# Minibinder mutations against a MoaF-related domain-containing protein

The target was a MoaF-related domain-containing protein from Alphaproteobacteria.

Target sequence: MKAINAYHADGRSMTYTITGGATDGATGTVEYEWRHLPGGCFVISWQEGDGATVTHLDDFDAQRSLTFYTTPDRQFYRLEGSLKLSTI

Starting binder: NNVVFAAEIDFNDKEGDENELESLMKELEEVMKQIESLGKRIEEVKRSGSKKSERALEMMEFIYNALKSFAEKLSKKIEEAKARKEKQQ

Co-folded model of the target and the binder:
Amino acid sequence: MKAINAYHADGRSMTYTITGGATDGATGTVEYEWRHLPGGCFVISWQEGDGATVTHLDDFDAQRSLTFYTTPDRQFYRLEGSLKLSTI
Amino acid sequence: NNVVFAAEIDFNDKEGDENELESLMKELEEVMKQIESLGKRIEEVKRSGSKKSERALEMMEFIYNALKSFAEKLSKKIEEAKARKEKQQ
């Protein structure tokens, strides 16, 4: 499973696209909040329209991401993967 | 077009079969392309002059510096790998 997170110029919205896995082809635009952490990492979070919550730690200095995803029916997922800038 | 950069996360990431030095050099080439591309986008956004993009620029510049740090660490690993190969000869 891959995610492409496209960040908008307003610095407040992002469009995600999922490829592979059970959610292949899923896409949405969200309003996110973010802040820096030491070591080149970001905490980025948002809530989806159905109530799902997403928090991820994106560490570009290590090229790694941790993602915590809670569904509206309270299924909880911990995901880890490689992180890089994508060409659109 | 509202998009200023995109991040890709691969949750099924596995290491390839390439040797350590070749793999590291390929990774460095990839990250240098990311740095160059992001640098150009930063300048494009600055030229547009919108104050509404200040938050996006902050994020992009922070990522730019993080990628440079990653590239520097890769360069050190590559030099170490080259030294190991030379020592074996």

All structures and outcomes described here were computed, and none was measured experimentally.

## N2S, A7Q, E8Y and L67Y

With N2S, A7Q, E8Y and L67Y, predicted binding was weaker, and the starting design remained the running best. Binder positions 2, 7 and 8 kept their backbone hydrogen bonds to the target. In the binder's strand, Q7 reached target Y7 and L83, but Y8 gave up the glutamate's salt bridge to target K2. In the second helix, Y67 added contacts with target Q63 and the L85 backbone, while binder S69 lost its hydrogen bond to target D61. The added bulk may have disturbed the fit, although no single mutation could be blamed.

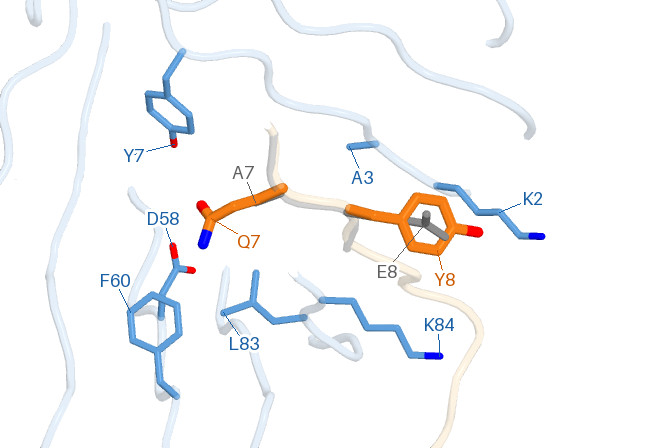
A7Q and E8Y near target K2, Y7, L83 and K84, with old side chains gray, new ones orange and target residues blue. Dashes in these pictures mark polar contacts in a single prediction; only those that persist from model to model count as bonds in the text.

## N2Q, F5R, K52Q and R55M

The mutant carrying N2Q, F5R, K52Q and R55M came out behind in the prediction and was dropped. Binder Q2 kept its backbone bond, and Q52 settled against target D10. R5 still lay against target Y7, but placed a charge where an aromatic ring had been. In the second helix, M55 touched target W34 without the arginine's hydrogen bond to that residue's backbone or its contact with target G11. Either of these last two changes could have contributed.

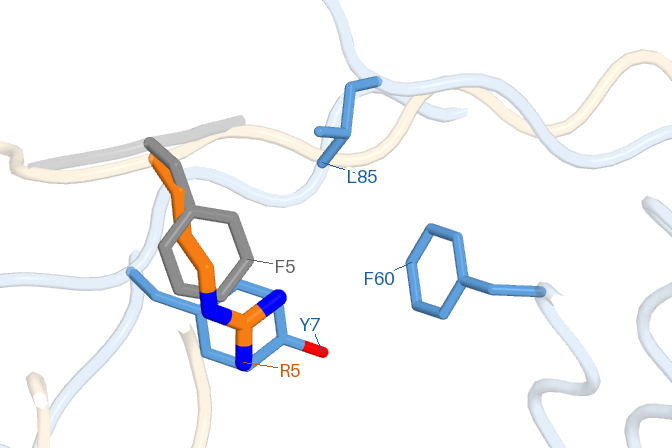
F5R beside target Y7, F60 and L85.

## I9V, E58Q, A66F and S69K

Together, I9V, E58Q, A66F and S69K were computed to be unfavorable, so the running best was unchanged. The shorter V9 no longer reached target L83, while Q58 stayed against target W34. F66 faced target H36, G39 and G40 instead of the alanine's partners F60 and D61, and K69 lost the serine's hydrogen bond to target D61. Binder L67 also left target F60, suggesting that the second helix sat less well.

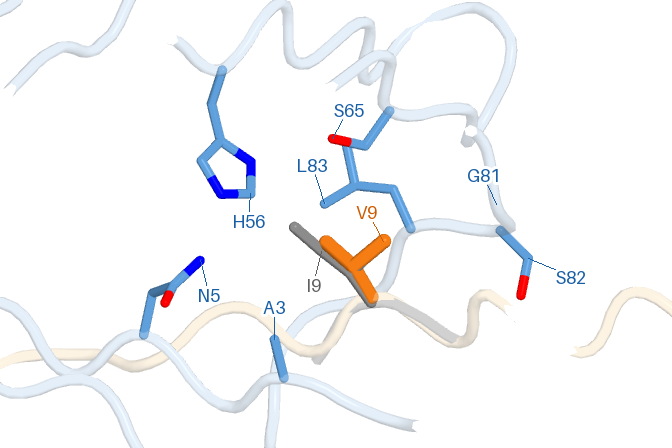
I9V among target S65, G81 and L83.

## D10E

D10E left predicted binding about the same and was not kept. This strand position retained its backbone hydrogen bond to target S82 but lost contact with target K2, which binder E8 picked up. A bond made through the backbone would be expected to tolerate a slightly longer side chain.

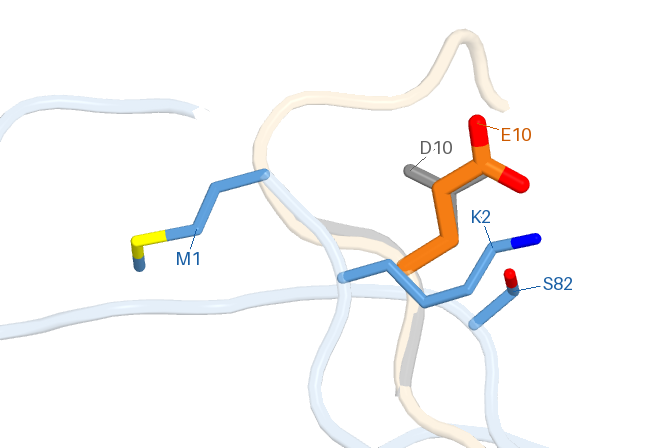
D10E beside target M1, K2 and S82.

## V3P and F11Y

The V3P and F11Y mutant was predicted to bind more tightly and became the running best. In the binder's N-terminal loop, P3 kept the valine's contact with target A6 and added target H8. Just beyond the strand, Y11 preserved the phenylalanine's contacts with target M1, T67, L79 and E80, and gained a hydrogen bond to T67. Tyrosine plausibly suited this site by offering a hydroxyl without sacrificing the ring, though the two mutations were not separated.

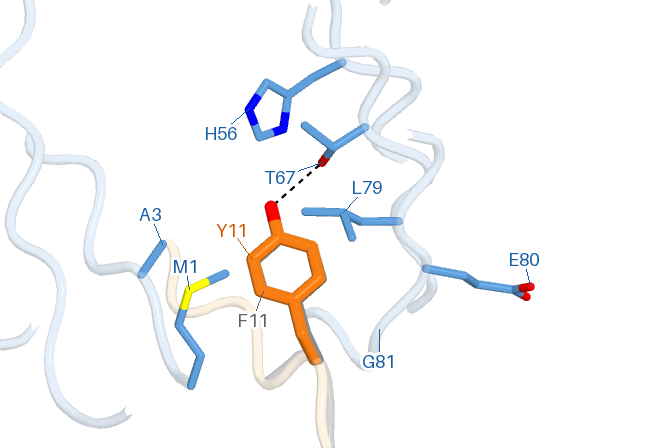
F11Y among target M1, T67, L79 and E80.

## P3S and D13Y

P3S with D13Y made no appreciable difference to the prediction, and neither was carried forward. Binder S3 lost the contact with target H8. In the loop after the strand, Y13 exchanged the aspartate's hydrogen bond to target S82 for packing against target R64. Neither lost contact appeared essential, unless the new one compensated.

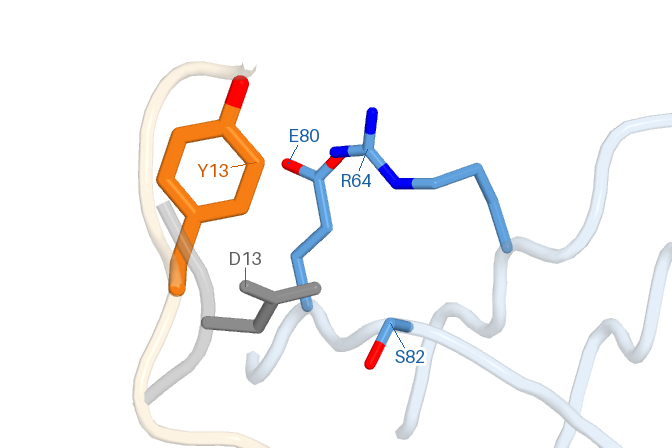
D13Y near target R64, E80 and S82.

## D13Y and I63M

Predicted binding was weaker when D13Y was paired with I63M, and the mutant was discarded. Binder Y13 again lacked the hydrogen bond to target S82, this time resting on G81 and S82. In the second helix, M63 kept target F42 and F60 but lost L85, as did binder L67. Because D13Y had been tolerated in the previous mutant, I63M was the likelier cause. Branched isoleucine may fill this hydrophobic patch better than flexible methionine.

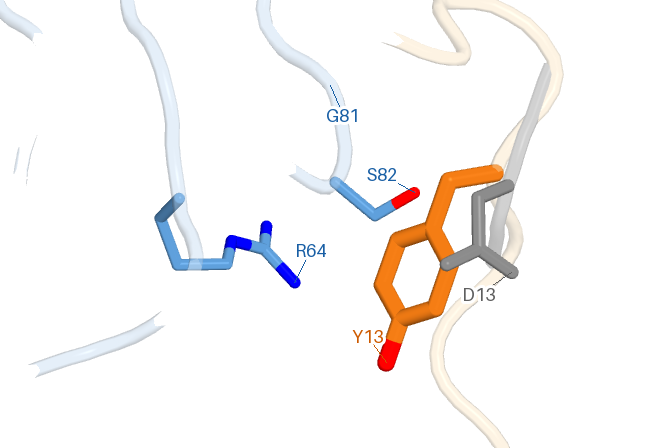
D13Y near target R64, G81 and S82.

## V31L

V31L came out level with the running best and was not adopted. Neither valine nor leucine at this position in the binder's first helix made a steady target contact, consistent with the lack of effect.

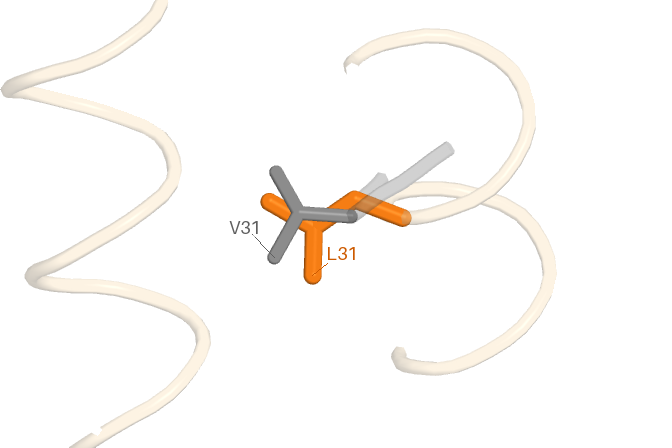
V31L, with no target residue close enough to be drawn.

## F70G

F70G was computed to be favorable and joined the running best. The phenylalanine, in the binder's second helix, had lain across target D61, A62 and Q63, whereas glycine only grazed D61. With the ring gone, binder V31 contacted target Q63, binder Q34 hydrogen-bonded to it, and binder K73 packed against target D61. Since glycine generally destabilizes helices, the gain probably came from clearing a bulky group off a largely polar patch and letting other residues approach.

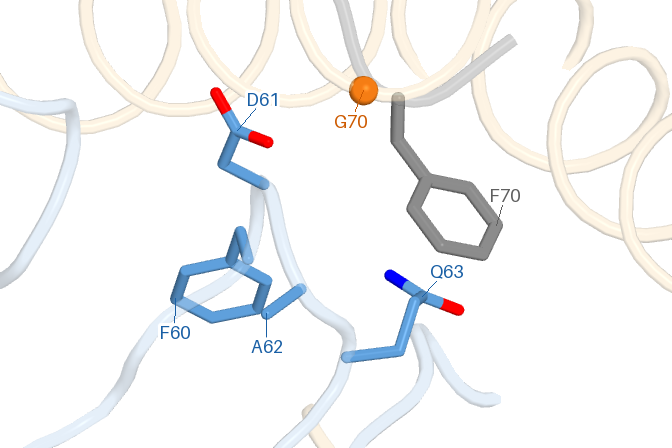
F70G beside target F60, D61, A62 and Q63.

## F5L, A7E, V31G and R55H

The combination of F5L, A7E, V31G and R55H was predicted to bind far more weakly and was rejected. Binder L5 kept target Y7 and added L85. E7 formed hydrogen bonds to target N5 and Y7, but brought a carboxylate close to target D58, where alanine had touched target F60. G31 lost target Q63, and H55 withdrew almost entirely from target G11 and W34. Charge repulsion in the middle of the strand was a plausible cause, but its effect could not be separated from those losses.

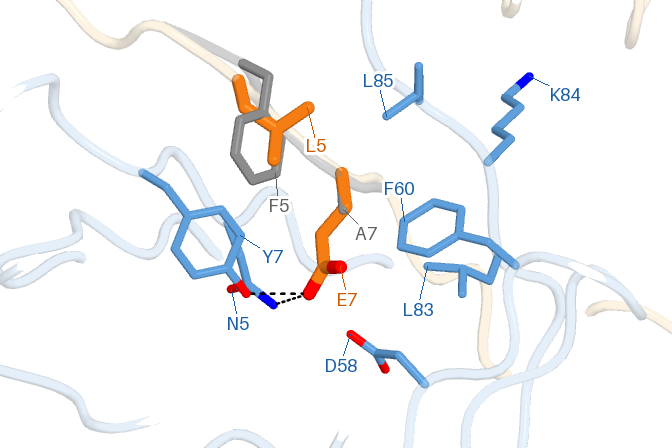
A7E and F5L near target N5, Y7, D58, F60 and L85.

## E58M and F62Y

Predicted binding was essentially unchanged by E58M and F62Y, which were left out. Both lay in the second helix and kept their predecessors' partners: target W34 for M58, and target W34, H36 and F42 for Y62. The added hydroxyl found no hydrogen-bond partner on the target.

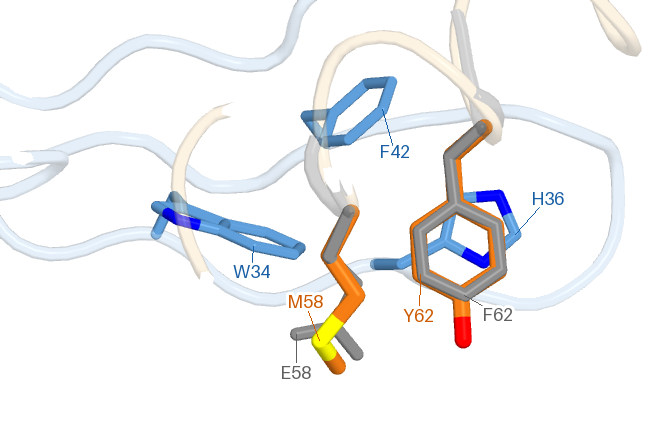
F62Y and E58M against target W34, H36 and F42.

## E8N, E27D, A56I and M59F

E8N, E27D, A56I and M59F came out ahead in the prediction, and all four entered the running best. In the strand, N8 traded the salt bridge with target K2 for hydrogen bonds to target S86 and the K84 backbone, showing that the bridge was dispensable here. D27, like the glutamate before it, stayed off the interface. In the second helix, I56 extended from target A9 to G11, and F59 occupied the methionine's site among target Y7, Y32, W34, F42 and I44. A rigid ring may suit that aromatic-rich pocket, but the credit belonged to the set.

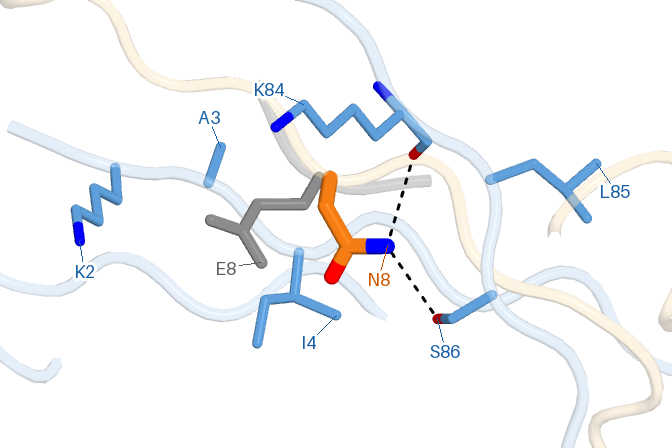
E8N near target K2, K84 and S86.

## V4T, F5H, K14D and Q34W

The mutant with V4T, F5H, K14D and Q34W was predicted to bind more weakly and was set aside. Binder T4 added a hydrogen bond to the target Y7 backbone, while H5 put a more polar ring against target Y7 and L85. D14 lost a marginal contact with target R64. In the first helix, W34 touched target Q63 without the glutamine's hydrogen bond to it, and elsewhere binder I63 lost target L85. A poorer match around L85 and Q63 was one possible explanation.

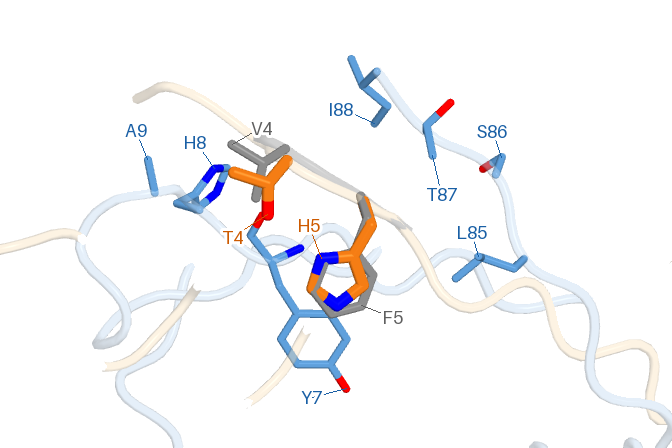
F5H and V4T near target Y7, A9 and L85.

## V4L

V4L was computed to be neutral, and valine was retained. Leucine preserved both the backbone hydrogen bond to target Y7 and the contact with target A9, so its extra carbon apparently added little to this strand position.

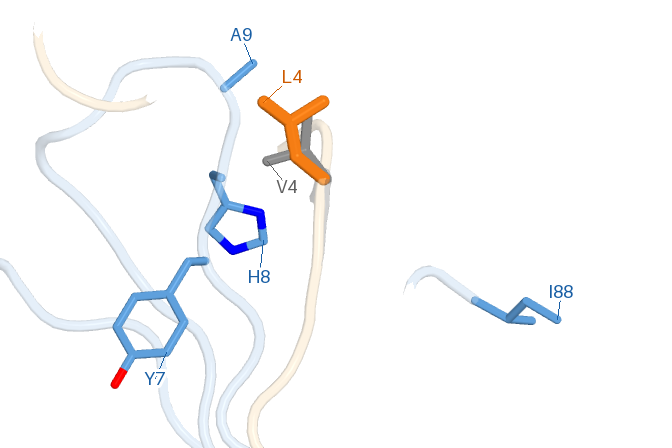
V4L beside target Y7, H8 and A9.

## N2P

With N2P, the prediction hardly moved, and the running best stood. Proline kept the backbone bond to target A9 but no longer packed against it. Binder N1 gained hydrogen bonds to target H8, A9 and D10, suggesting that the terminus could rearrange with little consequence.

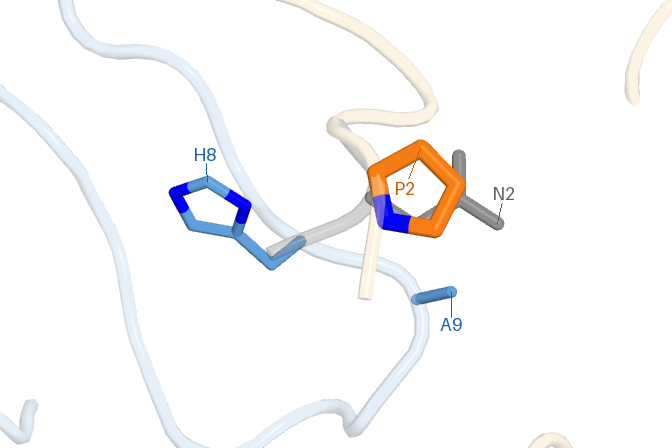
N2P beside target H8 and A9.

## N2Y, N8S, R41S and I63F

Predicted binding was much weaker with N2Y, N8S, R41S and I63F, and none was kept. Binder Y2 preserved the contacts with target A9, but S8 lost the asparagine's extra hydrogen bonds to target K84 and S86. In the first helix, S41 gave up the arginine's hold on target T87 and I88, and binder L38 left target L85. F63 kept target F60 and L85 but lost F42. The binder thus loosened around the target's C-terminus and its hydrophobic patch at once, which may explain the size of the drop.

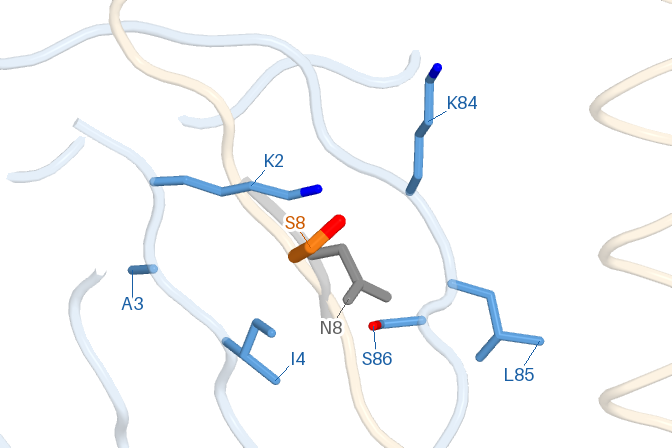
N8S near target K84, L85 and S86.

## F62G

F62G neither strengthened nor weakened predicted binding and was not adopted. The phenylalanine had covered target W34, H36 and F42, whereas glycine only brushed the last two. The contacts did not explain why removing so much packing cost so little.

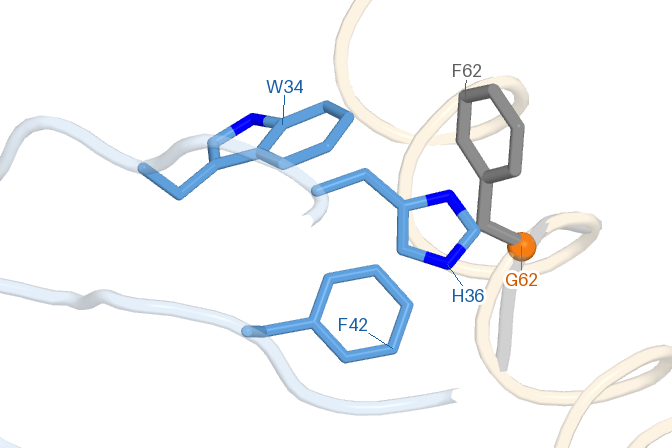
F62G beside target W34, H36 and F42.

## I9V and F62G

I9V combined with F62G also came out about even in the prediction, leaving the running best in place. Binder G62 again made only marginal contact, and V9 again lost target L83 while keeping S65, G81 and its backbone bond to target A3. This tolerance suggested that the earlier setback involving I9V owed more to the accompanying helix mutations, although the background had since changed.

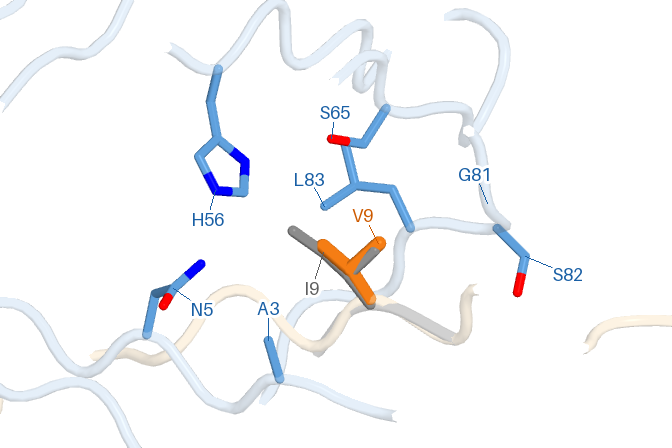
I9V among target A3, S65, G81 and L83.

## The final design

The best design carried V3P, E8N, F11Y, E27D, A56I, M59F and F70G. Its interface was modelled with confidence, and it was predicted to bind far more tightly than the starting design.

Final binder: NNPVFAANIDYNDKEGDENELESLMKDLEEVMKQIESLGKRIEEVKRSGSKKSERILEFMEFIYNALKSGAEKLSKKIEEAKARKEKQQ

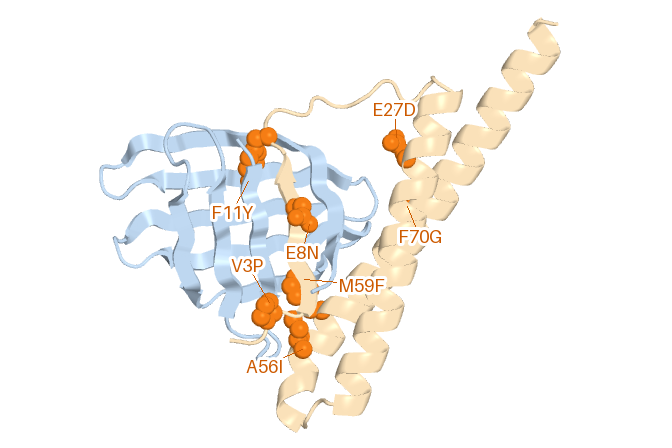
The final complex, with the target pale blue, the binder pale orange and side chains that differ from the start as orange spheres.

## What the predictions favored for this target

The predictions favored a binder whose strand and flanking loops, positions 2 to 11, paired through backbone hydrogen bonds with both target M1–A9 and target S82–S86. Along that stretch, the preferred design had phenylalanine at 5, a small alanine at 7, asparagine at 8 for extra hydrogen bonds, and tyrosine at 11 to reach target T67. Branched hydrophobic residues served at 4 and 9, with some latitude in size.

From the helices, the favored arrangement placed an aromatic residue at binder 59 in the pocket around target Y7, W34 and F42, with isoleucine at 56 beside target A9 and isoleucine at 63 spanning target F42, F60 and L85. Polar binder residues lined the edges: Q34 at target Q63 and L85, R41 at target T87 and I88, and S69 and K73 at target D61. Binder positions 2, 10, 58 and 62 tolerated substitution.

The clearest single lesson was to avoid a bulky ring at binder 70, over target D61–Q63. Less certainly, because these mutations came in groups, the predictions disfavored an acid at binder 7 near target D58, polar residues at 5, replacement of R55 or I63, larger side chains at 66 and 67, and serine at 8 and 41.